# Reshaping a nanobody against a cupin protein

The starting design is a 112-residue nanobody that sits against the strands and neighbouring loops of a quercetin dioxygenase-like cupin protein from Amorphus. All structures and binding changes here are computed predictions, not measurements.

Target: MPRPWHLMTATLGAVLLSSASLMAEPGSVVVKKVLETTETASGRPITVPPHPELTVSTYTIPAHESLAMHKHPYARYAYVLEGRITVETLTGERFDYETGDVIVEVIDQWHLGRTGDGPARLLVIDQTPPGASATILKDKSATE

Starting binder: EVQLVESGGGLVQAGGSLRLSCVASGITVSDHTLAWYRQPPGNERDWVATIDGDETYYADSVKGRFTVSRDNAKNTLYLQMNSLEPEDTATYYCWDLQLEIWGQGTLVTVSS

Predicted complex (target, then binder):
């Protein structure tokens, strides 16, 4: 016996056609604003040193990793290329990020980053005074 | 297996004091960043205090009244709570920031 699923398929097709009344033009430039802010993740003002040195890095962080407690005295931004990362400060703030998110890192606040069940990859952008270190480790261990 | 076990909760009158304990196993408390959180009845969990190395941090609502500390020999985290107020009524939890592990909680009730 023929089943009415072919009739429902035709109905769904008509609904899809109504949503596609205008097709996007091929080759058009599309601009999507991902973030616009004057503040870091913790709500403090973003500050940038005059005449900064720009450093761009990629970070590959394994699954189940907890990075050392650290801080950035200068502006740091990150884009999550893949995966998820959680940032937690020593004052109980927690920020969760996933692929496609922009991180405006807390400035001069102790924090750590964590991955869960999957790895994370980040594009990291620092703007520091020339020759300055972007990262200060909290524990004075030589490995920090 | 890592465990955090809280104790020392109970009923106390406003203005009173109480010390909570969090006994850790499977970690060394001096190597970890540890915190106290509390969950008032019917509300979300709120951050109370953090200890990391020699440094301590406090929520504004508890500054000057609460003190976080640890005893490395006993592998135990403490929360000394003084000048207790009815708003401090909550279940108090121990938290390991690196491992994302909670204890079971201990109930503190502050009567007016």
């Amino acid at each position: 016996m023929p089943r009415p699923w072919h009739l429902m398929t035709a109905t769904l097709g008509a609904v899809l056609l109504s949503s596609a009344s205008l097709m996007a033009e091929p080759g058009s430039v599309v601009v999507k604003k991902v973030l616009e802010t004057t503040e870091t993740a913790s709500g403090r003002p973003i500050t940038v040193p005059p005449h900064p040195e720009l450093t761009v890095s990629t970070y590959t962080i394994p699954a189940h990793e907890s990075l050392a407690m650290h801080k950035h005295p200068y502006a740091r931004y990150a884009y999550v290329l893949e995966g998820r990362i959680t940032v937690e400060t020593l004052t109980g703030e927690r920020f969760d990020y996933e692929t496609g998110d922009v991180i405006v890192e807390v400035i001069d606040q102790w924090h750590l980053g964590r991955t869960g069940d999957g790895p994370a990859r980040l594009l990291v952008i620092d703007q520091t005074p020339p020759g300055a270190s972007a990262t200060i480790l909290k524990d004075k261990s030589a490995t920090e | 297996e890592v465990q955090l076990v809280e104790s020392g909760g109970g009923l106390v009158q406003a203005g009173g004091s109480l010390r909570l304990s969090c006994v850790a196993s499977g970690i060394t408390v001096s190597d970890h960043t540890l915190a106290w959180y509390r969950q008032p009845p019917g509300n979300e969990r709120d951050w109370v205090a953090t200890i990391d190395g020699d440094e301590t941090y406090y929520a504004d609502s508890v500054k000057g009244r609460f003190t976080v500390s640890r005893d490395n020999a006993k592998n135990t985290l403490y929360l000394q709570m003084n000048s207790l107020e009815p708003e401090d009524t909550a279940t108090y939890y121990c938290w390991d920031l690196q491992l994302e592990i909670w204890g079971q909680g201990t109930l503190v009730t502050v009567s007016s």

Numbering runs sequentially along each chain, without an antibody scheme. The binder's CDR2 loop lies over target Leu90, Thr91 and Lys138, while CDR3 meets target Glu88 and Arg114. Each variant changes the binder, building on the best design so far, and is compared with it.

## 1. Leu97Val/Glu100Leu

In CDR3, Leu97 rests against target Glu88, and Glu100 forms a salt bridge with target Arg114. What happens to binding with Leu97Val/Glu100Leu?

It probably deteriorates sharply, and no reliable placement emerges. Leucine cannot pair with arginine's charge, though the shorter valine may also matter.

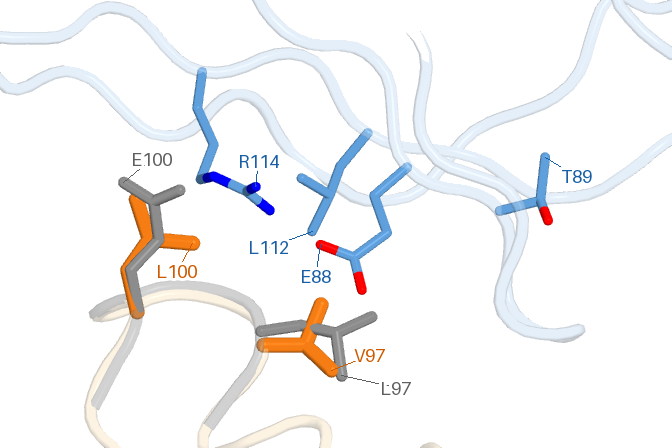
Leu97Val/Glu100Leu on the earlier pose near target Glu88 and Arg114, with old side chains gray, new ones orange and target residues blue. These views use one predicted model apiece and draw its polar contacts as dashes; the text counts only contacts that most of the models share.

## 2. Glu55Asp

Glu55 in CDR2 pairs with target Lys138. Does Glu55Asp reduce affinity?

No, predicted affinity increases, and the change is kept. Asp55 retains the bridge, while binder Thr33 gains a hydrogen bond and Asp52 a salt bridge to target Lys140. The shorter acid may let the loop settle against both lysines.

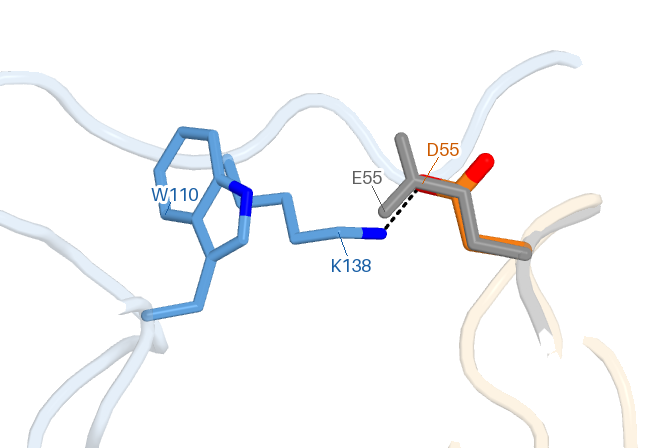
Glu55Asp beside target Trp110 and Lys138.

## 3. Ser30Tyr/Asp54Ser/Gln98Ser

Ser30 grazes target Lys140, Asp54 brushes target Ser141 and Glu144, and Gln98 meets target Ser66. Suppose Ser30Tyr/Asp54Ser/Gln98Ser goes in: what follows?

Predicted binding decreases greatly, leaving no dependable structure. These modest contacts do not explain so large a loss.

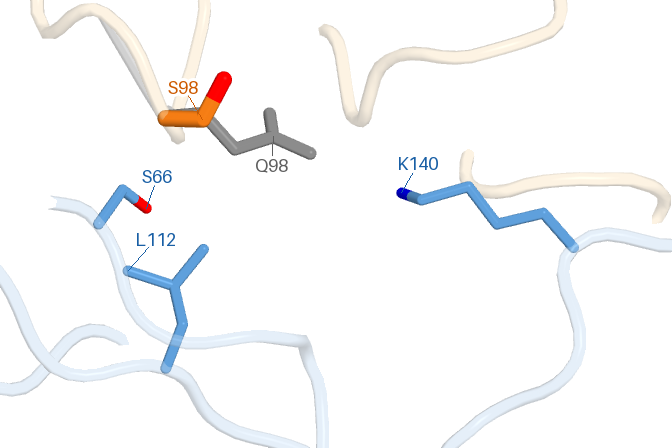
Gln98Ser on the earlier pose, near target Ser66 and Leu112.

## 4. Thr50Met/Asp52His/Tyr57Leu

These CDR2 positions all touch target Leu90, and Asp52 bridges target Lys138 and Lys140. Does Thr50Met/Asp52His/Tyr57Leu leave binding intact?

No, modelled binding is badly impaired, and the binder's position is uncertain. Losing the acid, threonine's hydrogen bond and tyrosine's broad ring could each contribute.

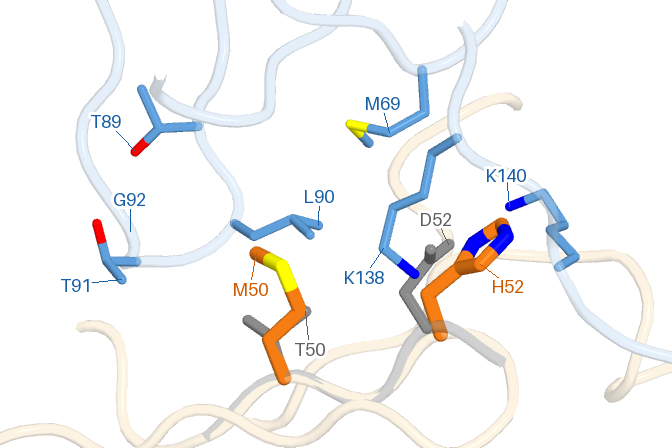
Asp52His and Thr50Met on the earlier pose, near target Leu90 and Lys138.

## 5. Asp54Glu/Gln98Gly/Leu99Asn

Asp54 skims the target's tail, Gln98 contacts target Ser66, and Leu99 has no lasting partner. Does Asp54Glu/Gln98Gly/Leu99Asn make the binder stick better?

No, binding is predicted to be much worse, with no convincing fit. Glycine might loosen CDR3, but the contacts offer little explanation.

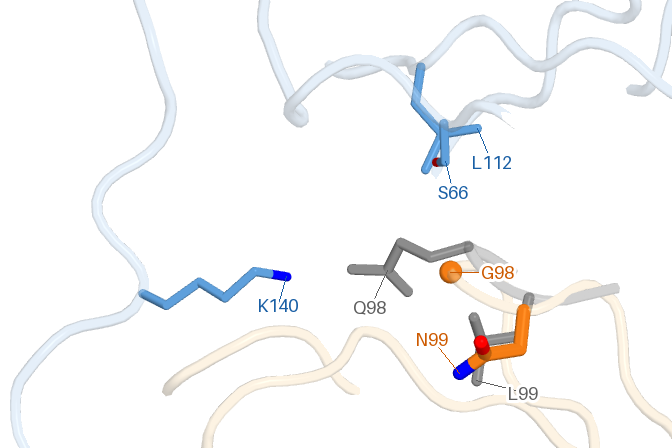
Gln98Gly and Leu99Asn on the earlier pose, near target Ser66 and Leu112.

## 6. Thr33Leu/Asp52Glu/Gly53Arg

Thr33 in CDR1 hydrogen-bonds to target Lys140, which Asp52 bridges and Gly53 grazes. How does binding respond to Thr33Leu/Asp52Glu/Gly53Arg?

It probably deteriorates severely, and no trustworthy complex emerges. Removing a hydroxyl and adding positive charge plausibly suit this lysine-bearing loop poorly.

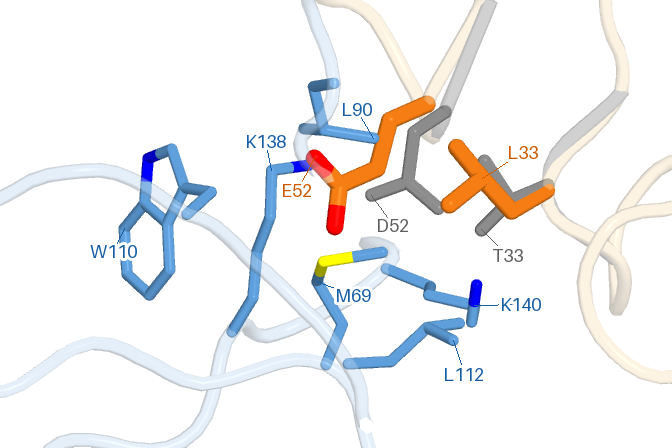
Asp52Glu and Thr33Leu on the earlier pose, near target Lys138 and Lys140.

## 7. Ser30Asp/Leu97Val/Gln98Tyr

Ser30 brushes target Lys140, while Leu97 and Gln98 lie against target Glu88 and Ser66, respectively. Does Ser30Asp/Leu97Val/Gln98Tyr lower affinity?

Yes, predicted affinity falls steeply, without a settled placement. Both variants carrying Val97 fare badly, suggesting it reaches too little of the target, though neither isolates it.

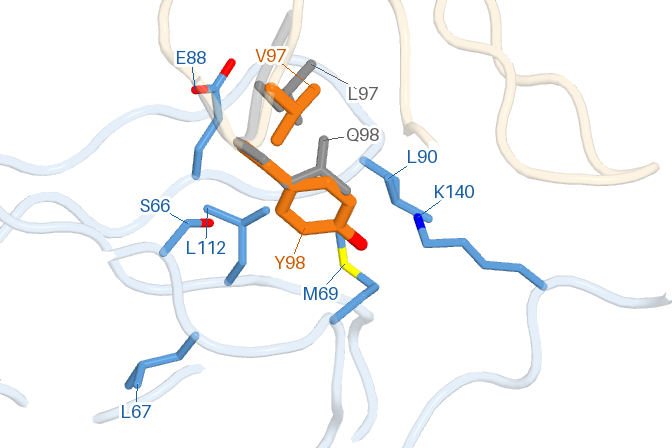
Gln98Tyr and Leu97Val on the earlier pose, near target Ser66 and Glu88.

## 8. Asp54Met/Glu100Asp

Asp54 hardly reaches the target's tail, and Glu100 pairs with target Arg114. What if Asp54Met/Glu100Asp is introduced?

Predicted binding increases, and both changes carry forward. Asp100 bridges target Arg94 as well as Arg114, and binder Leu97 reaches target Leu112, although two hydrogen bonds to target Glu88 disappear. Met54 only skims the tail, so the extra bridge is a plausible cause, but the changes are not tested separately.

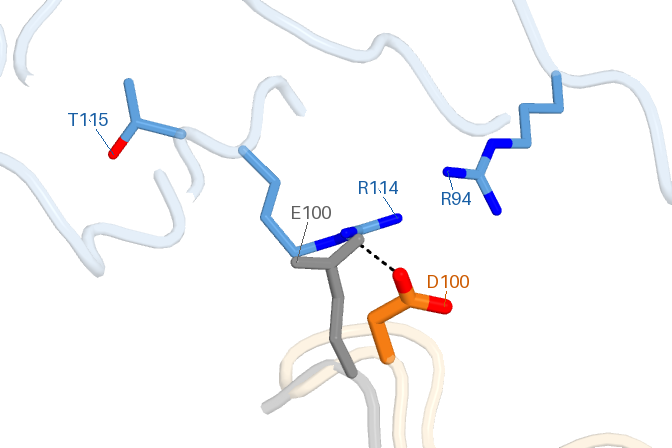
Glu100Asp beside target Arg94 and Arg114.

## 9. Thr28Pro/Asp52Tyr/Gln98Glu

Thr28 has no steady partner, Asp52 pairs with both target lysines, and Gln98 now only grazes target Ser66 and its surroundings. Does Thr28Pro/Asp52Tyr/Gln98Glu preserve binding?

No, it impairs modelled binding. Tyr52 lies against target Met69, Leu90 and both lysines, and Glu98 contacts target Ser66 and Leu112. The added packing apparently cannot repay the lost salt bridges.

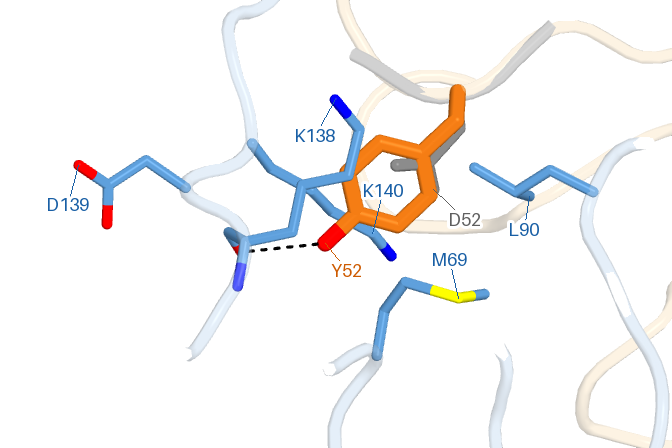
Asp52Tyr among target Met69, Leu90, Lys138 and Lys140.

## 10. Asp52Tyr/Asp55Tyr/Trp95Asn

Both aspartates pair with target Lys138, and Trp95 in CDR3 leans on target Glu88. Does Asp52Tyr/Asp55Tyr/Trp95Asn tighten the binder's hold?

No, predicted binding is far worse. The binder sits differently, with both tyrosines against target His51 and Asn95 lacking a steady partner. Anchors in both loops have probably been lost.

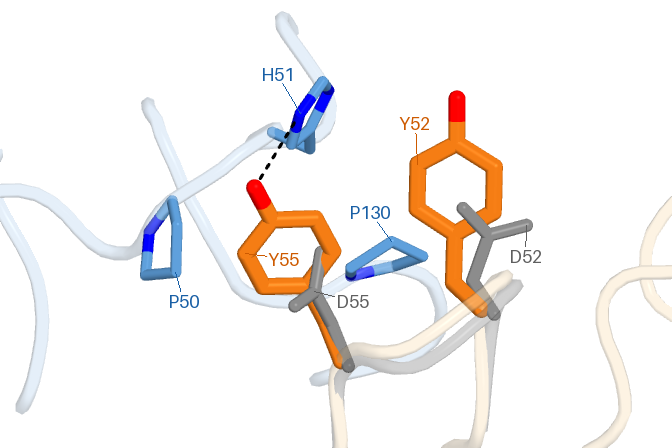
Asp52Tyr and Asp55Tyr near target Pro50 and His51, with the old binder laid onto the new pose.

## 11. Thr50Ala/Leu97Trp

Thr50 hydrogen-bonds to the backbone of target Leu90, and Leu97 touches target Glu88 and Leu112. What becomes of binding with Thr50Ala/Leu97Trp?

It probably deteriorates greatly, with no reliable arrangement. Alanine lacks the bonding hydroxyl, and tryptophan may be too bulky against these strands.

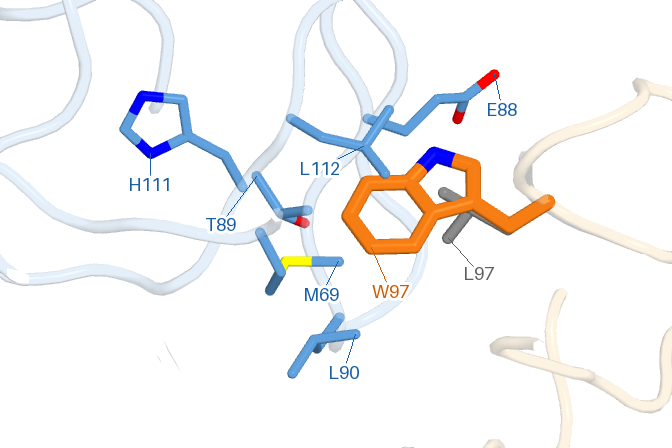
Leu97Trp on the earlier pose, near target Glu88 and Leu112.

## 12. Thr33Gln/Tyr57Leu/Leu97Asn

Thr33 bonds to target Lys140, Tyr57 covers target Leu90 and Thr91, and Leu97 meets target Leu112. Does Thr33Gln/Tyr57Leu/Leu97Asn weaken affinity?

Yes, computed affinity drops heavily, and the placement is unclear. Losing the ring and making position 97 polar may spoil hydrophobic packing on the target's leucines.

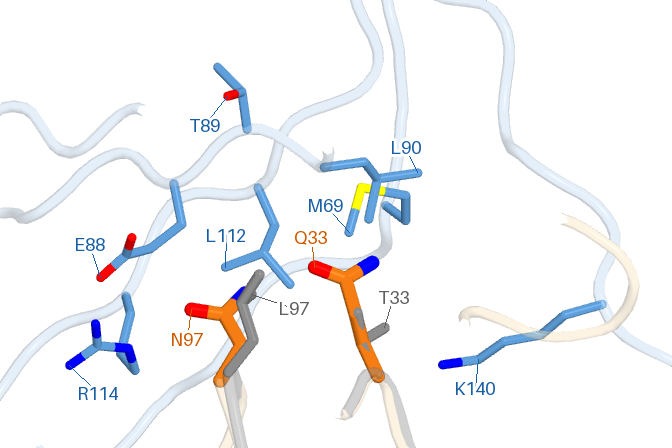
Leu97Asn and Thr33Gln on the earlier pose, near target Leu112 and Lys140.

## 13. Asp52Tyr

Asp52 bridges target Lys138 and Lys140. What if Asp52Tyr goes in alone?

Predicted binding decreases. Tyrosine again packs broadly and hydrogen-bonds to the backbone of target Lys138, but forms neither salt bridge. This isolated change suggests that charge matters more here than contact area.

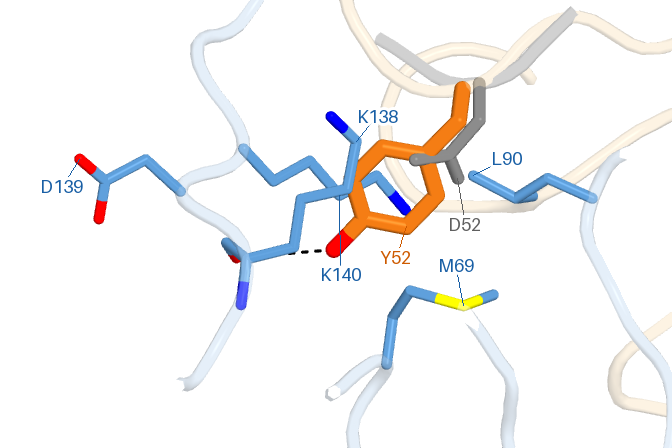
Asp52Tyr beside target Met69, Leu90, Lys138 and Lys140.

## 14. Asp31Ala/His32Asp/Leu97Met

In CDR1, Asp31's backbone bonds to target Lys140, which His32 grazes; Leu97 touches target Glu88 and Leu112. Does Asp31Ala/His32Asp/Leu97Met leave binding intact?

Yes, predicted binding even improves, and all three changes are kept. Ala31 and Asp32 make the same contacts as before, while Met97 adds target Leu90. Flexible, unbranched methionine may fit this patch better, although the CDR1 changes could share the credit.

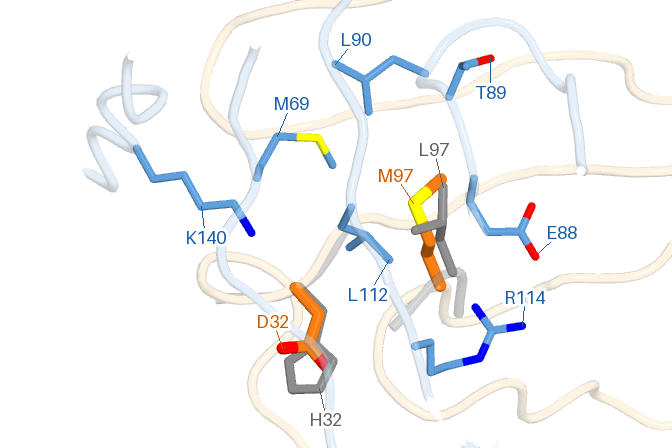
Leu97Met and His32Asp near target Leu90, Leu112 and Lys140.

## 15. Thr28Pro/Gln98Glu

Thr28 makes no lasting contact, while Gln98 rests on target Ser66 and Leu112. Does Thr28Pro/Gln98Glu help the binder stick?

No, binding is expected to be much worse. Glu98 gains a bridge to target Lys140, but binder Ala31 loses its bond to that lysine, and Asp100 its bridge to target Arg94. The new pairing may disturb better ones, though proline could also alter CDR1.

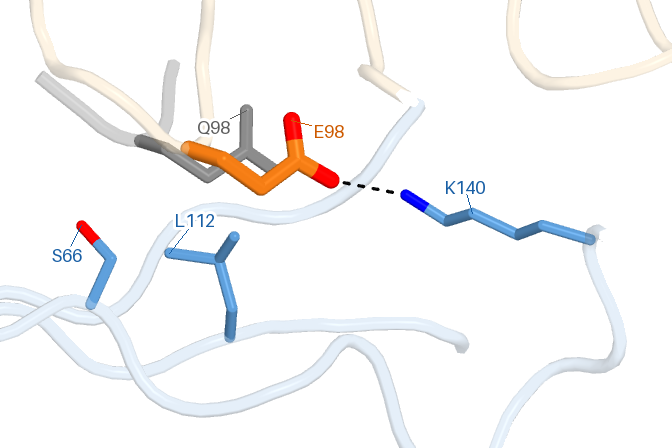
Gln98Glu near target Ser66, Leu112 and Lys140.

## 16. Met54Asp/Asp55Glu/Asp100Glu

Met54 skims the target's tail, Asp55 pairs with target Lys138, and Asp100 bridges target Arg94 and Arg114. What does Met54Asp/Asp55Glu/Asp100Glu do to binding?

Binding probably deteriorates sharply, and the binder shifts. Asp54 has no steady partner, Glu55 keeps its bridge, and Glu100 pairs only with target Arg114. The longer acids seem to position their charges less well.

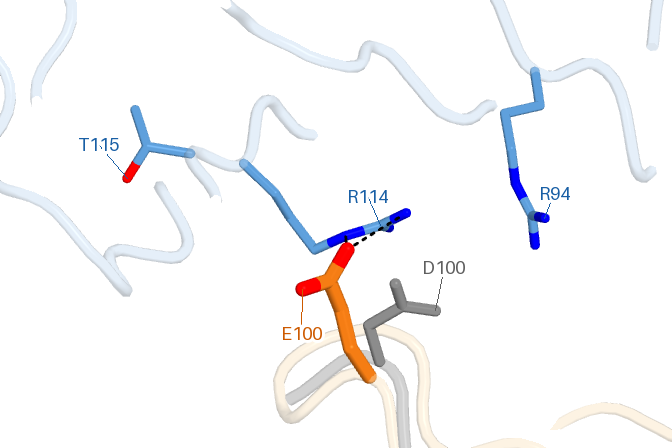
Asp100Glu beside target Arg94 and Arg114.

## What does this target want from a binder?

The best design overall is variant 14, carrying Asp31Ala/His32Asp/Asp54Met/Glu55Asp/Leu97Met/Glu100Asp. It is predicted to bind far better than the start, with a confidently modelled interface.

Final binder: EVQLVESGGGLVQAGGSLRLSCVASGITVSADTLAWYRQPPGNERDWVATIDGMDTYYADSVKGRFTVSRDNAKNTLYLQMNSLEPEDTATYYCWDMQLDIWGQGTLVTVSS

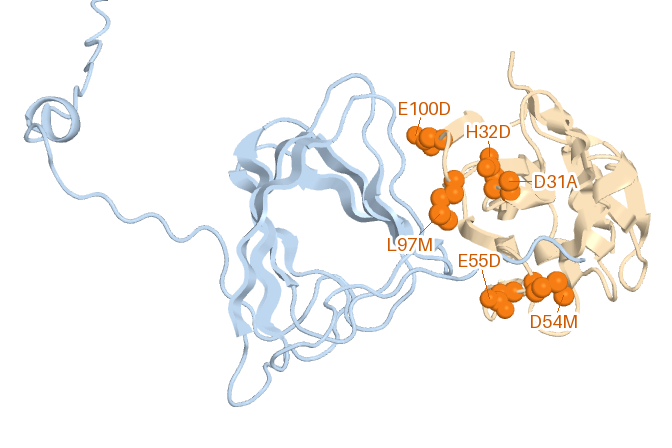
The final complex, with the target pale blue, the binder pale orange and changed side chains as orange spheres.

The predictions favor short acids facing the target's basic residues: binder Asp52 with Lys138 and Lys140, Asp55 with Lys138, and Asp100 with Arg94 and Arg114. Single changes support the choices at 52 and 55; the other evidence comes from combinations.

They also favor a flexible hydrophobic side chain at binder position 97, against target Leu90 and Leu112. Around it, the best design retains Thr50's hydroxyl, neutral Gln98 and the aromatic packing of Trp47, Tyr57 and Trp95 along target residues 88 to 92.

The predictions argue against trading salt bridges for bulk or lengthening the acids. Combinations placing valine, tryptophan or asparagine at binder position 97, or replacing Gln98, all fare worse.